Interviewer: What is the target, and what are the two starting sequences?

Designer: It is the C-terminal domain of a NifU protein from Eubacteriales, and NifU proteins help to assemble iron-sulfur clusters. The binder is a nanobody, a single antibody domain of 125 residues. Both structures and binding effects here are computed predictions; nothing was measured in a laboratory.

Interviewer: Then here they are, each numbered sequentially from its first residue.
Target sequence: MTEELRKIEAVLDEKVRPALRAHGGEIEIDRLEDGVLYVKLLGQCAGCPSADLTNETIVEAELVKALPELVRRAAVVQTVSDELWEQAKKLLREHHL
Starting nanobody, the first template: QVQLVESGGGVVQPGRSLRLSCAASGSFDYIKSMGWYRQAPGKQRELVASIYTYSGYTNYADSVKGRFTISRDNSKNTMYLQMNSLKPEDTAVYYCYADAEIRSSPTSFTFEDYWGQGTQVTVSS

Co-folded model of the target and the binder:
């Protein structure tokens, strides 16, 4: 684990995970690229759009506050399969365009 | 694309108030957050306040907490910064910004930053 990821994990443990775990949720780092922290939300309400948006906001705000030199954005990676995502895009193009 | 137009800057005496406005044109669907940065002469640009579109979560620089309030009118594509109890150290050019997140797949994202041209705020005796 890199020193940068270790610092990010510490902030998640202190500022983010307590609230998530109180509601049966968990968070996992997917990757850090170009100042963007990609995360997966796990457990109860994983993949719920409203919960994902709210948690994304909290993760971003806490990480940018604590580690502004490392993190400028956060994004929640979706748990739906690539196949399902591609199928939804095709249906939108054919029936709405 | 989003275009941002600031208004409300000016020259005021210490202790007075100003309200900045930022009108956005274009699609709001991709805007994740909006906010204000400021840059005083000889200093780095700093975040003043931000507000998240979906959650309403707000964030403030320590130097403005309790004096400044960011808000957004959901019926208009307009964001406001109410600046109370202004001090000479608040003198700066204030920039509106918007941060967009465009998701093209479950794992693929495009991020865009939009900036206004800036409005001068001067607090002097």
């Amino acid at each position: 684990m890199t020193e940068e990821l270790r610092k990010i994990e510490a902030v998640l443990d202190e500022k983010v995970r307590p609230a998530l775990r109180a509601h049966g949720g968990e968070i996992e780092i997917d990757r850090l690229e170009d100042g963007v922290l990609y995360v997966k939300l796990l457990g109860q309400c994983a993949g719920c759009p409203s919960a994902d948006l709210t948690n994304e906001t909290i993760v971003e705000a806490e990480l940018v506050k604590a580690l502004p030199e490392l993190v400028r954005r956060a994004a929640v990676v979706q748990t739906v399969s690539d196949e399902l995502w591609e199928q939804a895009k095709k249906l939108l193009r054919e029936h709405h365009l | 694309q989003v275009q941002l137009v600031e208004s409300g800057g000016g020259v005021v005496q210490p202790g007075r108030s100003l309200r900045l406005s930022c009108a956005a044109s274009g699609s709001f669907d991709y805007i994740k957050s909006m906010g204000w940065y400021r840059q005083a002469p000889g200093k780095q640009r700093e975040l003043v306040a931000s507000i998240y579109t979906y959650s309403g979560y707000t964030n403030y620089a320590d130097s403005v907490k309790g004096r400044f309030t960011i808000s957004r009118d959901n019926s208009k594509n307009t964001m406001y910064l109410q600046m109370n109890s202004l001090k000479p150290e608040d003198t700066a050019v204030y920039y509106c910004y918007a941060d967009a997140e465009i998701r093209s797949s479950p794992t693929s994202f495009t991020f865009e930053d939009y900036w206004g041209q800036g409005t001068q705020v001067t607090v002097s005796s």

Interviewer: Where on the target does the nanobody sit?

Designer: On a patch made of a helix and a neighbouring strand. The target's helix offers Leu53, Thr54, Glu56, Thr57, Glu60 and Ala61, so it is partly acidic. Its strands offer Val36, Tyr38 and the run from Arg73 to Val77, mostly greasy but with a positive charge at Arg73. In the starting model, the binder's first two CDR loops lie on the helix and its long CDR3 runs along the strands.

Interviewer: Start in CDR3, with Ser104Asp/Phe111Val. What is the expected affinity change?

Designer: None to speak of, by prediction, so the template stays as it is. Binder Ser104 has no steady contact, and Asp104 only grazes the target's Asp82. Phe111 lies against the target's Val36 and Arg73, while Val111 keeps only Arg73. Valine is smaller, which probably explains the lost contact, but the contacts don't show why that costs nothing overall.

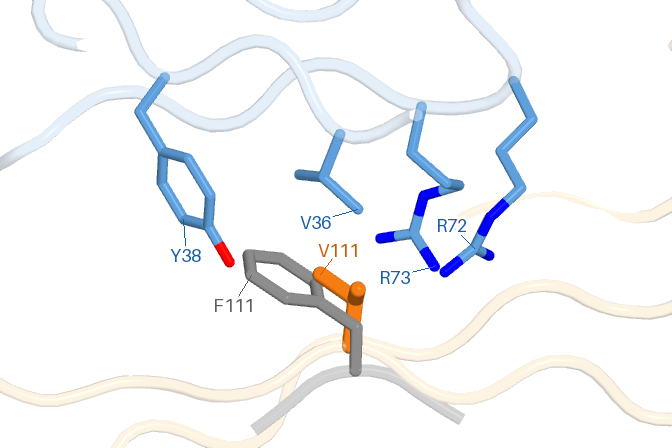
Phe111Val near the target's Val36, Tyr38, Arg72 and Arg73 (blue), with the old side chain in gray and the new one in orange. These views use one predicted model apiece and draw its polar contacts as dashes; the text goes by what most predictions agree on, which may be fewer bonds.

Interviewer: Would Tyr54His/Asn59Arg/Arg103Tyr be a gain or a loss for binding to the target?

Designer: A loss is predicted, and the template is kept. In the template, binder Tyr54 covers the target's Leu53, and Asn59 lightly meets its Lys65. Arg103 reaches the backbone of Val76 with its side chain and rests on Gln78 and Trp85. The model gives no reliable placement for the three replacements. Arg59 would bring a positive charge towards the target's Lys65, a possible cause, but the three edits can't be separated.

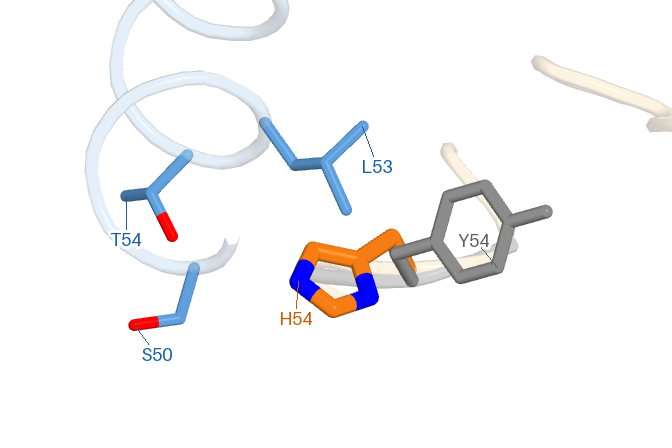
Tyr54His laid onto the earlier design's pose, beside the target's Ser50, Leu53 and Thr54.

Interviewer: Now a single edit in CDR1, Lys32Phe. Does the variant lose or gain affinity relative to the template?

Designer: It is predicted to lose affinity, so Lys32 stays. That lysine forms salt bridges with the target's Glu56 and Glu60, and its side chain also hydrogen-bonds to the backbone of Ala74. No trustworthy pose emerges for Phe32. The likely reason is charge: phenylalanine has none, so it can't pair with two glutamates.

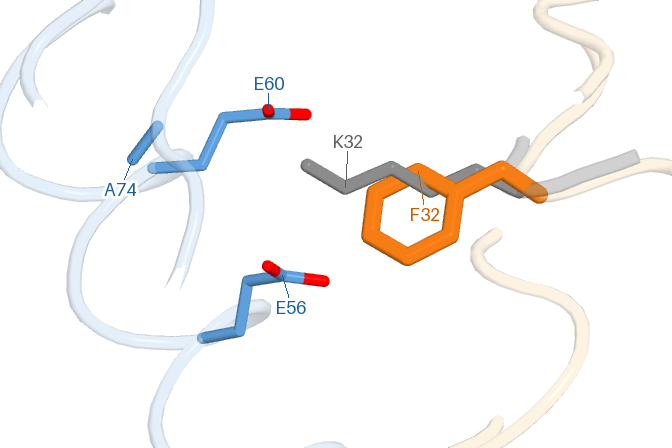
Lys32Phe laid onto the earlier design's pose, with the target's Glu56, Glu60 and Ala74.

Interviewer: Does Ser55Met/Ser104Thr improve binding to the target?

Designer: Yes, according to the prediction, and this design becomes the template. In CDR2, Ser55 scarcely reaches the target's Thr57, whereas Met55 lies against both Thr54 and Thr57. Position 104 has no steady contact before or after. Methionine's longer, greasier side chain plausibly helps by covering more of the helix, though the two edits were never tried apart.

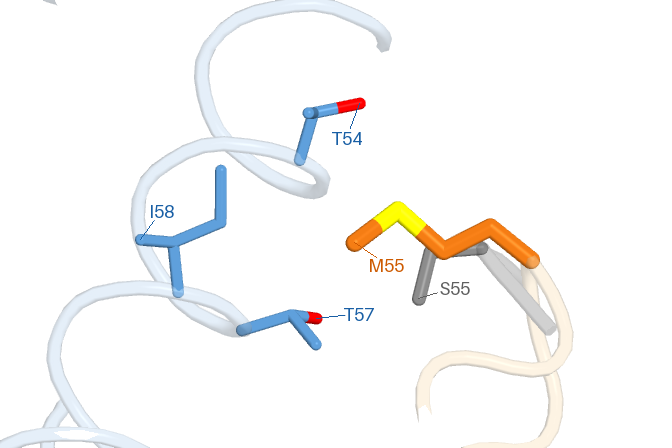
Ser55Met beside the target's Thr54, Thr57 and Ile58.

Interviewer: From that template, take Met55Ser/Asp99Lys/Phe111Tyr, which returns position 55 to serine. What is the expected affinity change?

Designer: A large decrease, so the template stands. Met55 gives up its cover on Thr54 and Thr57. Binder Asp99 had been in a salt bridge with the target's Arg73, and Phe111 had rested on Val36 and Arg73. The new side chains can't be placed with confidence. Lys99 would set a positive charge near Arg73, so repulsion is a fair suspicion, but the design doesn't isolate it.

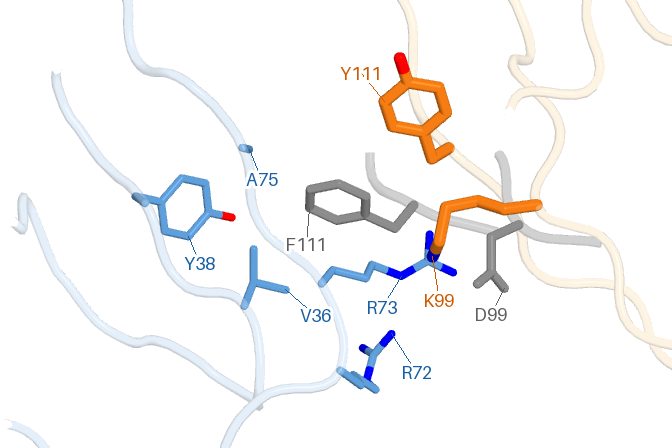
Asp99Lys and Phe111Tyr laid onto the earlier design's pose, near the target's Val36, Tyr38, Arg72, Arg73 and Ala75.

Interviewer: Would Tyr57Phe/Phe109Thr be a gain or a loss?

Designer: A loss, in the model's estimate, and neither edit is kept. Binder Tyr57 lies on the target's Thr57 and Ala61. Phe109, in CDR3, covers Tyr38, Ala75 and Val77. Where the replacements would settle is unclear. Threonine is much smaller than phenylalanine and more polar, so it probably covers that greasy strand poorly. Tyr57Phe is a milder change, but its share is unknown.

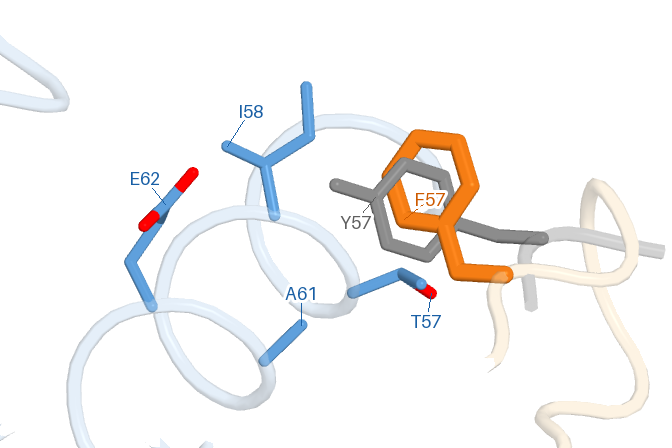
Tyr57Phe with the target's Thr57, Ile58, Ala61 and Glu62.

Interviewer: Glu101Asn comes alone. Does it lose or gain affinity relative to the template?

Designer: It loses a great deal of predicted affinity, and Glu101 is retained. That is awkward to explain. Binder Glu101 sits near the target's Glu56, two negative charges together, so a neutral asparagine might have been expected to relieve strain. The model has no dependable pose for Asn101, and the contacts don't account for the result.

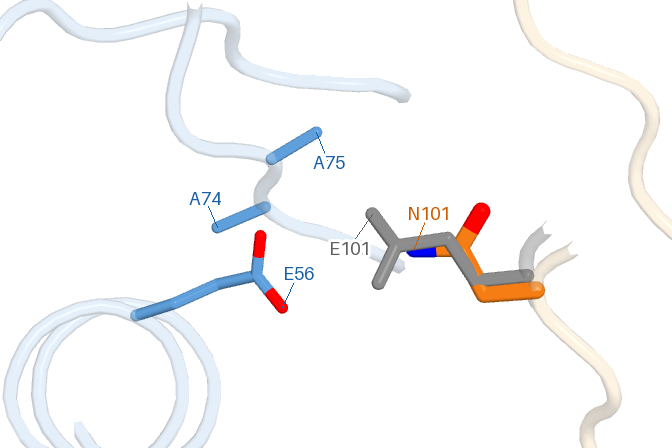
Glu101Asn laid onto the earlier design's pose, with the target's Glu56, Ala74 and Ala75.

Interviewer: Does Lys32Gly/Tyr54Lys/Ala100Asp improve binding to the target?

Designer: No, it is predicted to make binding much worse, and the template is unchanged. Lys32 again gives up its salt bridges with the target's Glu56 and Glu60. Tyr54 had only light contact with Leu53, and Ala100 only light contact with Arg73. None of the three new residues has a clear position. Glycine has no side chain to answer the glutamates, which may be the main cost, but the edits came together.

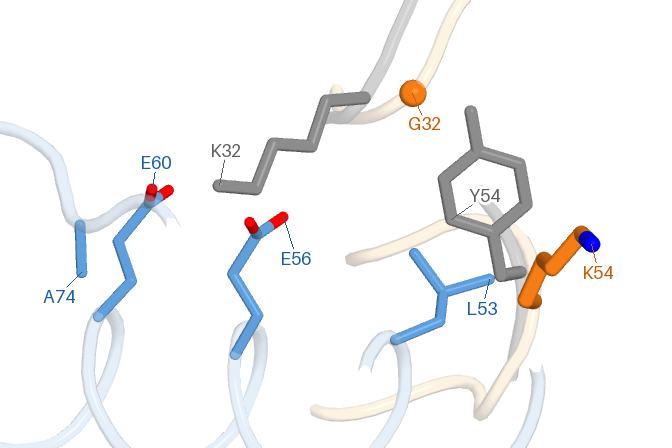
Lys32Gly and Tyr54Lys laid onto the earlier design's pose, with the target's Leu53, Glu56, Glu60 and Ala74.

Interviewer: What is the expected affinity change for Tyr54Arg/Phe111Ile?

Designer: A large decrease, so both edits are dropped. Binder Tyr54 skims the target's Leu53, and Phe111 lies on Val36 and Arg73. The model is unsure where either new side chain goes. A charged arginine is a doubtful partner for greasy Leu53, which may matter here. Isoleucine is harder to blame, since Phe111Val came in a design predicted to be neutral.

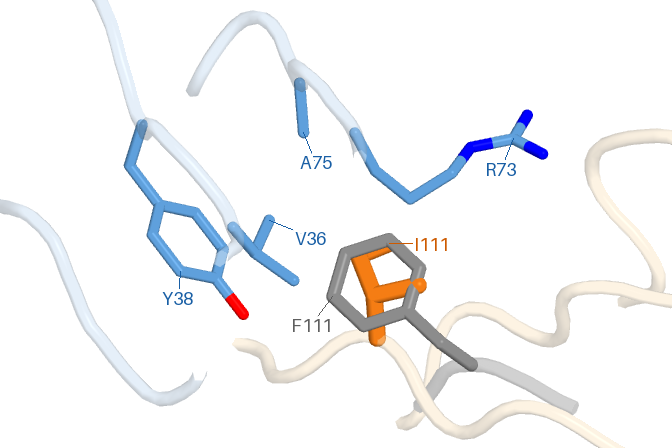
Phe111Ile near the target's Val36, Tyr38, Arg73 and Ala75.

Interviewer: Phe109Leu is a single edit. Gain or loss?

Designer: A loss is predicted, and Phe109 stays. It covers the target's Tyr38, Ala75 and Val77, while Leu109 has no settled pose. Leucine is also greasy, so the likely difference is the aromatic ring and the broad surface it brings. Because nothing else changes, this loss does belong to position 109.

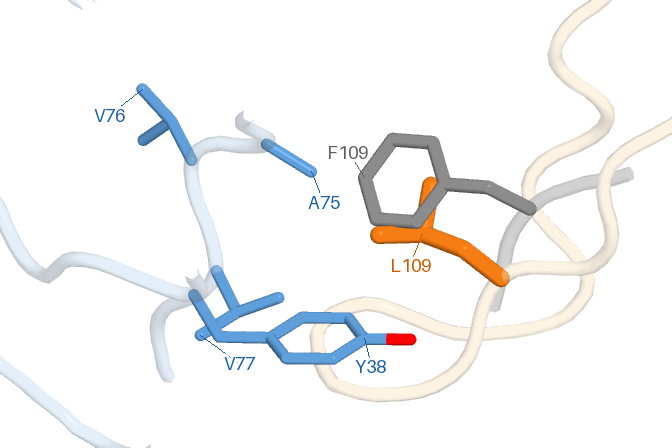
Phe109Leu with the target's Tyr38, Ala75, Val76 and Val77.

Interviewer: Stay in CDR3 with Asp99Gln/Ala100Tyr/Thr104Asn. Does this variant lose or gain affinity relative to the template?

Designer: It gains predicted affinity and becomes the template. Gln99 still rests on the target's Arg73, but without Asp99's salt bridge. Tyr100 bonds to Arg73 through its own backbone, and Asn104 brushes Trp85 and Lys89. Elsewhere, binder Glu101 now pairs with Arg73, and Asp113 adds a salt bridge with Arg72. Those two acids may make up for the lost charge at 99. There are losses too: Met55 leaves Thr54, and Thr107 leaves Arg31 and Val77. No single edit can claim the gain.

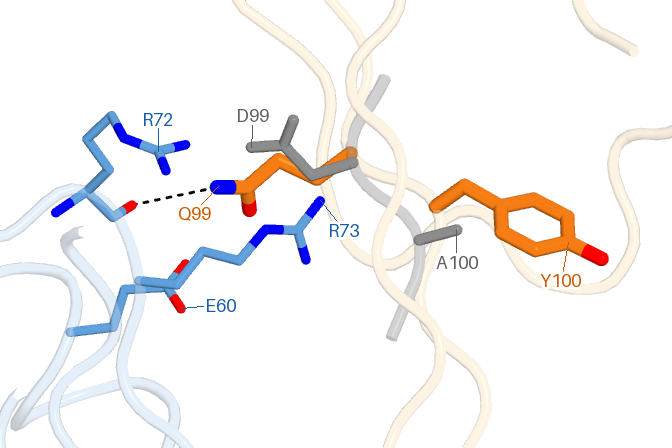
Asp99Gln and Ala100Tyr beside the target's Glu60, Arg72 and Arg73.

Interviewer: On this new template, does Tyr52Arg/Tyr54Asn/Tyr100Asn improve binding?

Designer: No, binding is predicted to be much worse, and the three tyrosines stay. Binder Tyr52 lies on the target's Thr57 and Glu60 and hydrogen-bonds to Glu60. Tyr54 covers Leu53 and Thr54. Tyr100 holds Arg73 through its backbone. All three replacements lack a convincing placement. Losing the aromatic surface on the helix is a reasonable suspect, though the design can't say which tyrosine matters most.

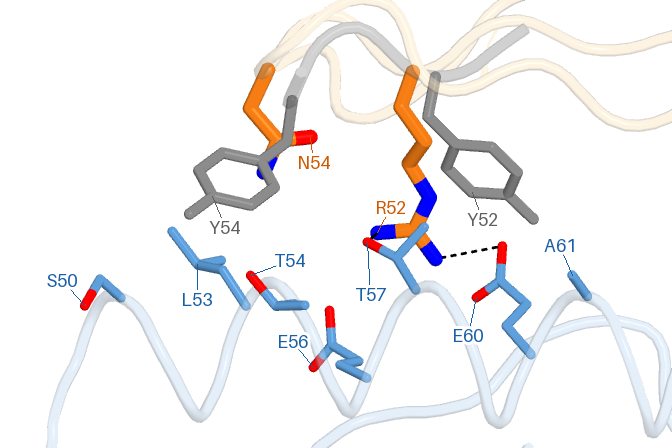
Tyr52Arg and Tyr54Asn over the target's helix residues Ser50, Leu53, Thr54, Glu56, Thr57, Glu60 and Ala61.

Interviewer: What is the expected affinity change for Tyr100Ser/Arg103His?

Designer: A decrease, so the template holds. Here the new contacts are visible. Ser100 keeps the backbone hydrogen bond to the target's Arg73, as a backbone contact can when the side chain changes. His103 rests on Trp85 but no longer reaches the backbone of Val76, as Arg103's side chain did. Binder Glu101 also loses its salt bridge with Arg73. The lost polar contacts probably contribute, but the edits are not separated.

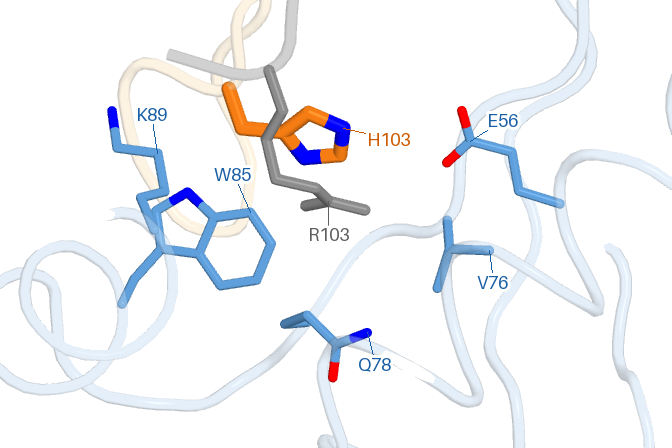
Arg103His with the target's Glu56, Val76, Gln78, Trp85 and Lys89.

Interviewer: Four edits together: Gln99Arg/Arg103Glu/Phe111Tyr/Asp113Asn. A gain or a loss for binding to the target?

Designer: A large loss, by prediction, and none is carried forward. Gln99 lies on the target's Arg73, Arg103 bonds to the backbone of Val76, Phe111 covers Val36 and Arg73, and Asp113 pairs with Arg72 and Arg73. No replacement is confidently placed. Arg99 would face Arg73 with the same charge, much as Lys99 would have, so repulsion is again a candidate. With four edits, it remains only that.

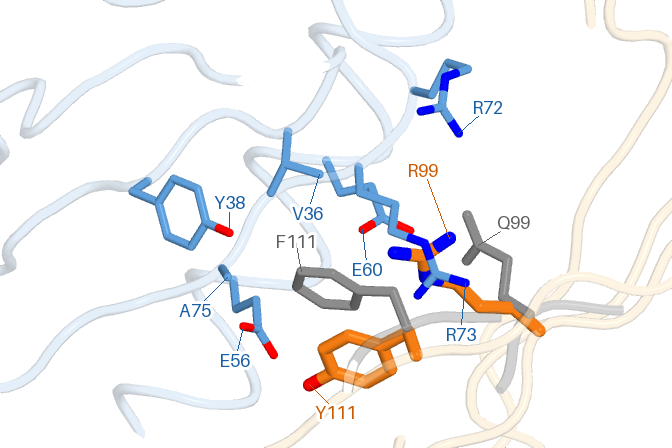
Gln99Arg and Phe111Tyr laid onto the earlier design's pose, near the target's Val36, Tyr38, Arg72, Arg73 and Ala75.

Interviewer: Back to CDR1, with Lys32Asn/Ser108Gly. Does it lose or gain affinity?

Designer: It loses much of its predicted affinity, so Lys32 remains. The lysine pairs with the target's Glu56 and Glu60 and bonds to the backbone of Ala74, even with Arg73's like charge nearby. Ser108 has no steady contact. Neither new residue is reliably placed. Asparagine is polar but neutral, so it can't replace the salt bridges, the likeliest reason for the loss. A part played by Ser108Gly isn't excluded.

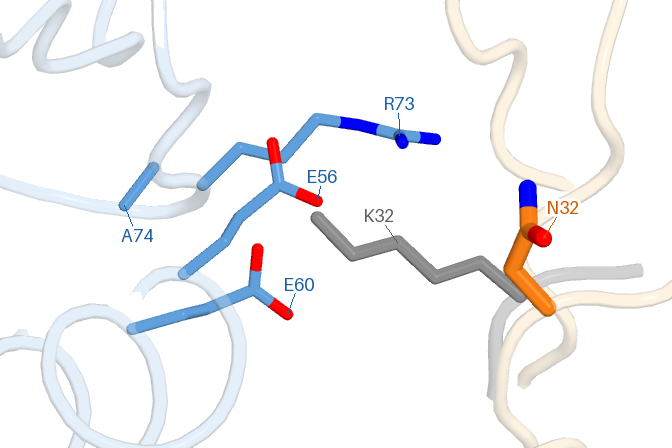
Lys32Asn laid onto the earlier design's pose, with the target's Glu56, Glu60, Arg73 and Ala74.

Interviewer: Does Asn59Val, on its own, improve binding to the target?

Designer: No, it is predicted to be roughly neutral, and the template keeps Asn59. The asparagine's side chain hydrogen-bonds to the backbone of the target's Ala61 and also lies against that residue. Val59 loses the bond but covers both Ala61 and Lys65. Nearby, binder Tyr52 gains Ala61, Met55 regains Thr54, and Tyr60's backbone bonds to the target's Lys65. A polar contact seems to be traded for greasy ones at about equal value.

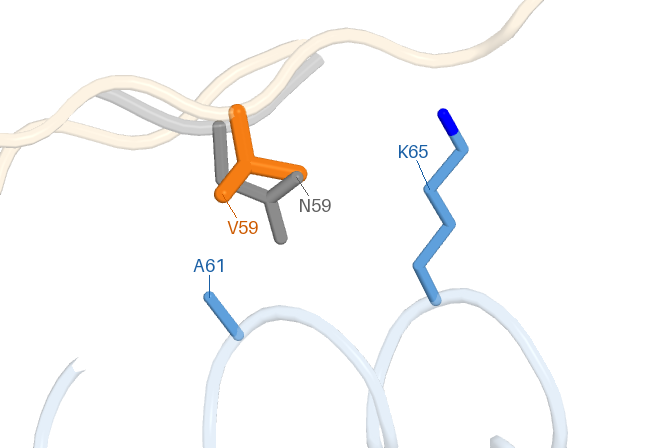
Asn59Val with the target's Ala61 and Lys65.

Interviewer: Tyr54His, seen earlier in a group, now comes alone. What is the expected affinity change?

Designer: An increase, and His54 joins the template. The histidine still covers the target's Leu53 and Thr54, as tyrosine did, and adds hydrogen bonds to Thr54's side chain and backbone. Its mix of a flat aromatic ring and polar character probably suits this spot. Because the edit is alone, the predicted gain is its own. Its earlier appearance, in a losing group on a different template, doesn't contradict that.

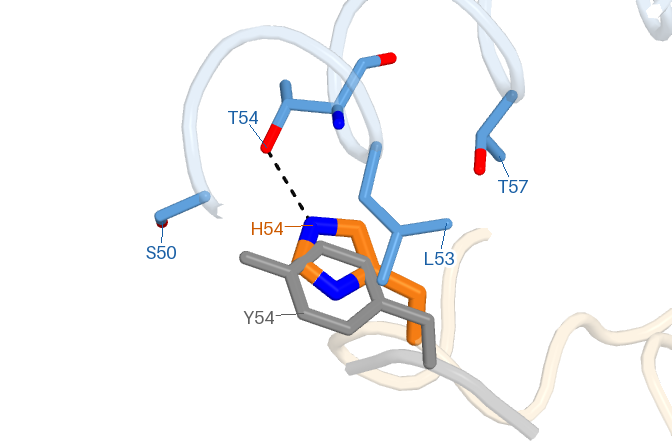
Tyr54His beside the target's Ser50, Leu53, Thr54 and Thr57.

Interviewer: Now Tyr30Pro/Asn59Val/Glu101Asn/Asp113Ser. Gain or loss?

Designer: A gain is predicted, and all four edits enter the template. Position 30 has no steady contact either way. Val59 lies on the target's Ala61. Asn101 and Ser113 only skim the target, giving up salt bridges with its arginines. In return, binder Leu47 meets the target's Lys65, and Tyr52 reaches Ala61. Removing Glu101 also takes a negative charge away from Glu56 and Glu60, which may help. Yet Glu101Asn alone was predicted to be far worse on an earlier template, so its effect seems to depend on its surroundings, and the contacts don't settle why.

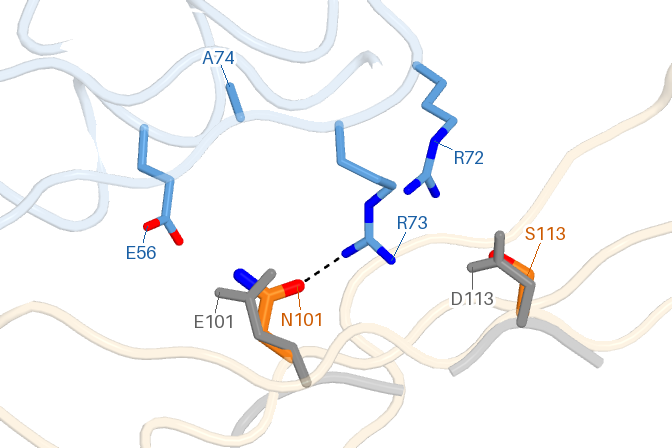
Glu101Asn and Asp113Ser near the target's Glu56, Arg72, Arg73 and Ala74.

Interviewer: And Tyr57His/Val59Ile/Arg103Leu: does the variant lose or gain affinity relative to the template?

Designer: It loses a large amount of predicted affinity, and the template stays. Binder Tyr57 lies on the target's Thr57, Ile58 and Ala61 and hydrogen-bonds to Glu62. Val59 covers Ala61, and Arg103 bonds to the backbone of Val76. The model can't place the new side chains with confidence. Leucine at 103 has no polar group to make that bond, one plausible cost among three edits.

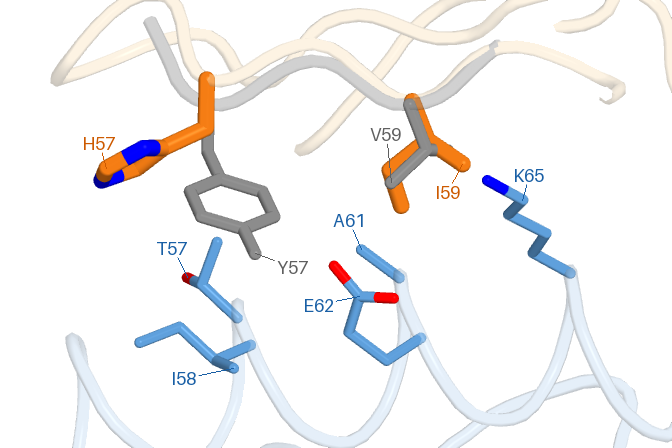
Tyr57His and Val59Ile laid onto the earlier design's pose, with the target's Thr57, Ile58, Ala61, Glu62 and Lys65.

Interviewer: Which design is best overall?

Designer: The one that brought in Tyr30Pro/Asn59Val/Glu101Asn/Asp113Ser, on top of the earlier gains. It is predicted to bind far better than the start, though confidence in its modelled interface is only moderate.
Best design: QVQLVESGGGVVQPGRSLRLSCAASGSFDPIKSMGWYRQAPGKQRELVASIYTHMGYTVYADSVKGRFTISRDNSKNTMYLQMNSLKPEDTAVYYCYAQYNIRNSPTSFTFESYWGQGTQVTVSS

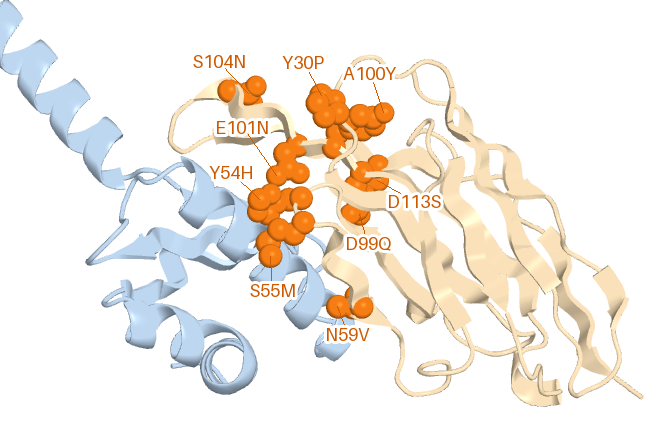
The whole complex, with the target in pale blue, the nanobody in pale orange and the side chains that differ from the start as orange spheres.

Interviewer: So what does this target want from a binder?

Designer: The predictions favor a positive charge at binder position 32, facing the target's Glu56 and Glu60. Lys32Phe lost alone, and glycine and asparagine lost in groups. They also favor a broad aromatic at 109 against Tyr38 and Ala75, since leucine lost alone and threonine lost in company.

On the helix, His54 is the clearest single gain: aromatic, yet able to hydrogen-bond with Thr54. Lysine, arginine and asparagine there appeared only in losing groups. Met55 is a plausible greasy cover, and the tyrosines at 52 and 57 look worth keeping. At 59, valine and asparagine seem about equal.

Along the strand, Arg103 looks valuable for its bond to Val76's backbone, because tyrosine, histidine, glutamate and leucine all came in losing designs. Near Arg73, avoid a positive charge at 99; glutamine sits in the best design. Phe111 is the safer choice, though valine was tolerated in one pair.

Treat 101 with caution, because asparagine there lost alone and later came with a gain. Most of the other lessons rest on grouped edits, so they are leads to test one at a time.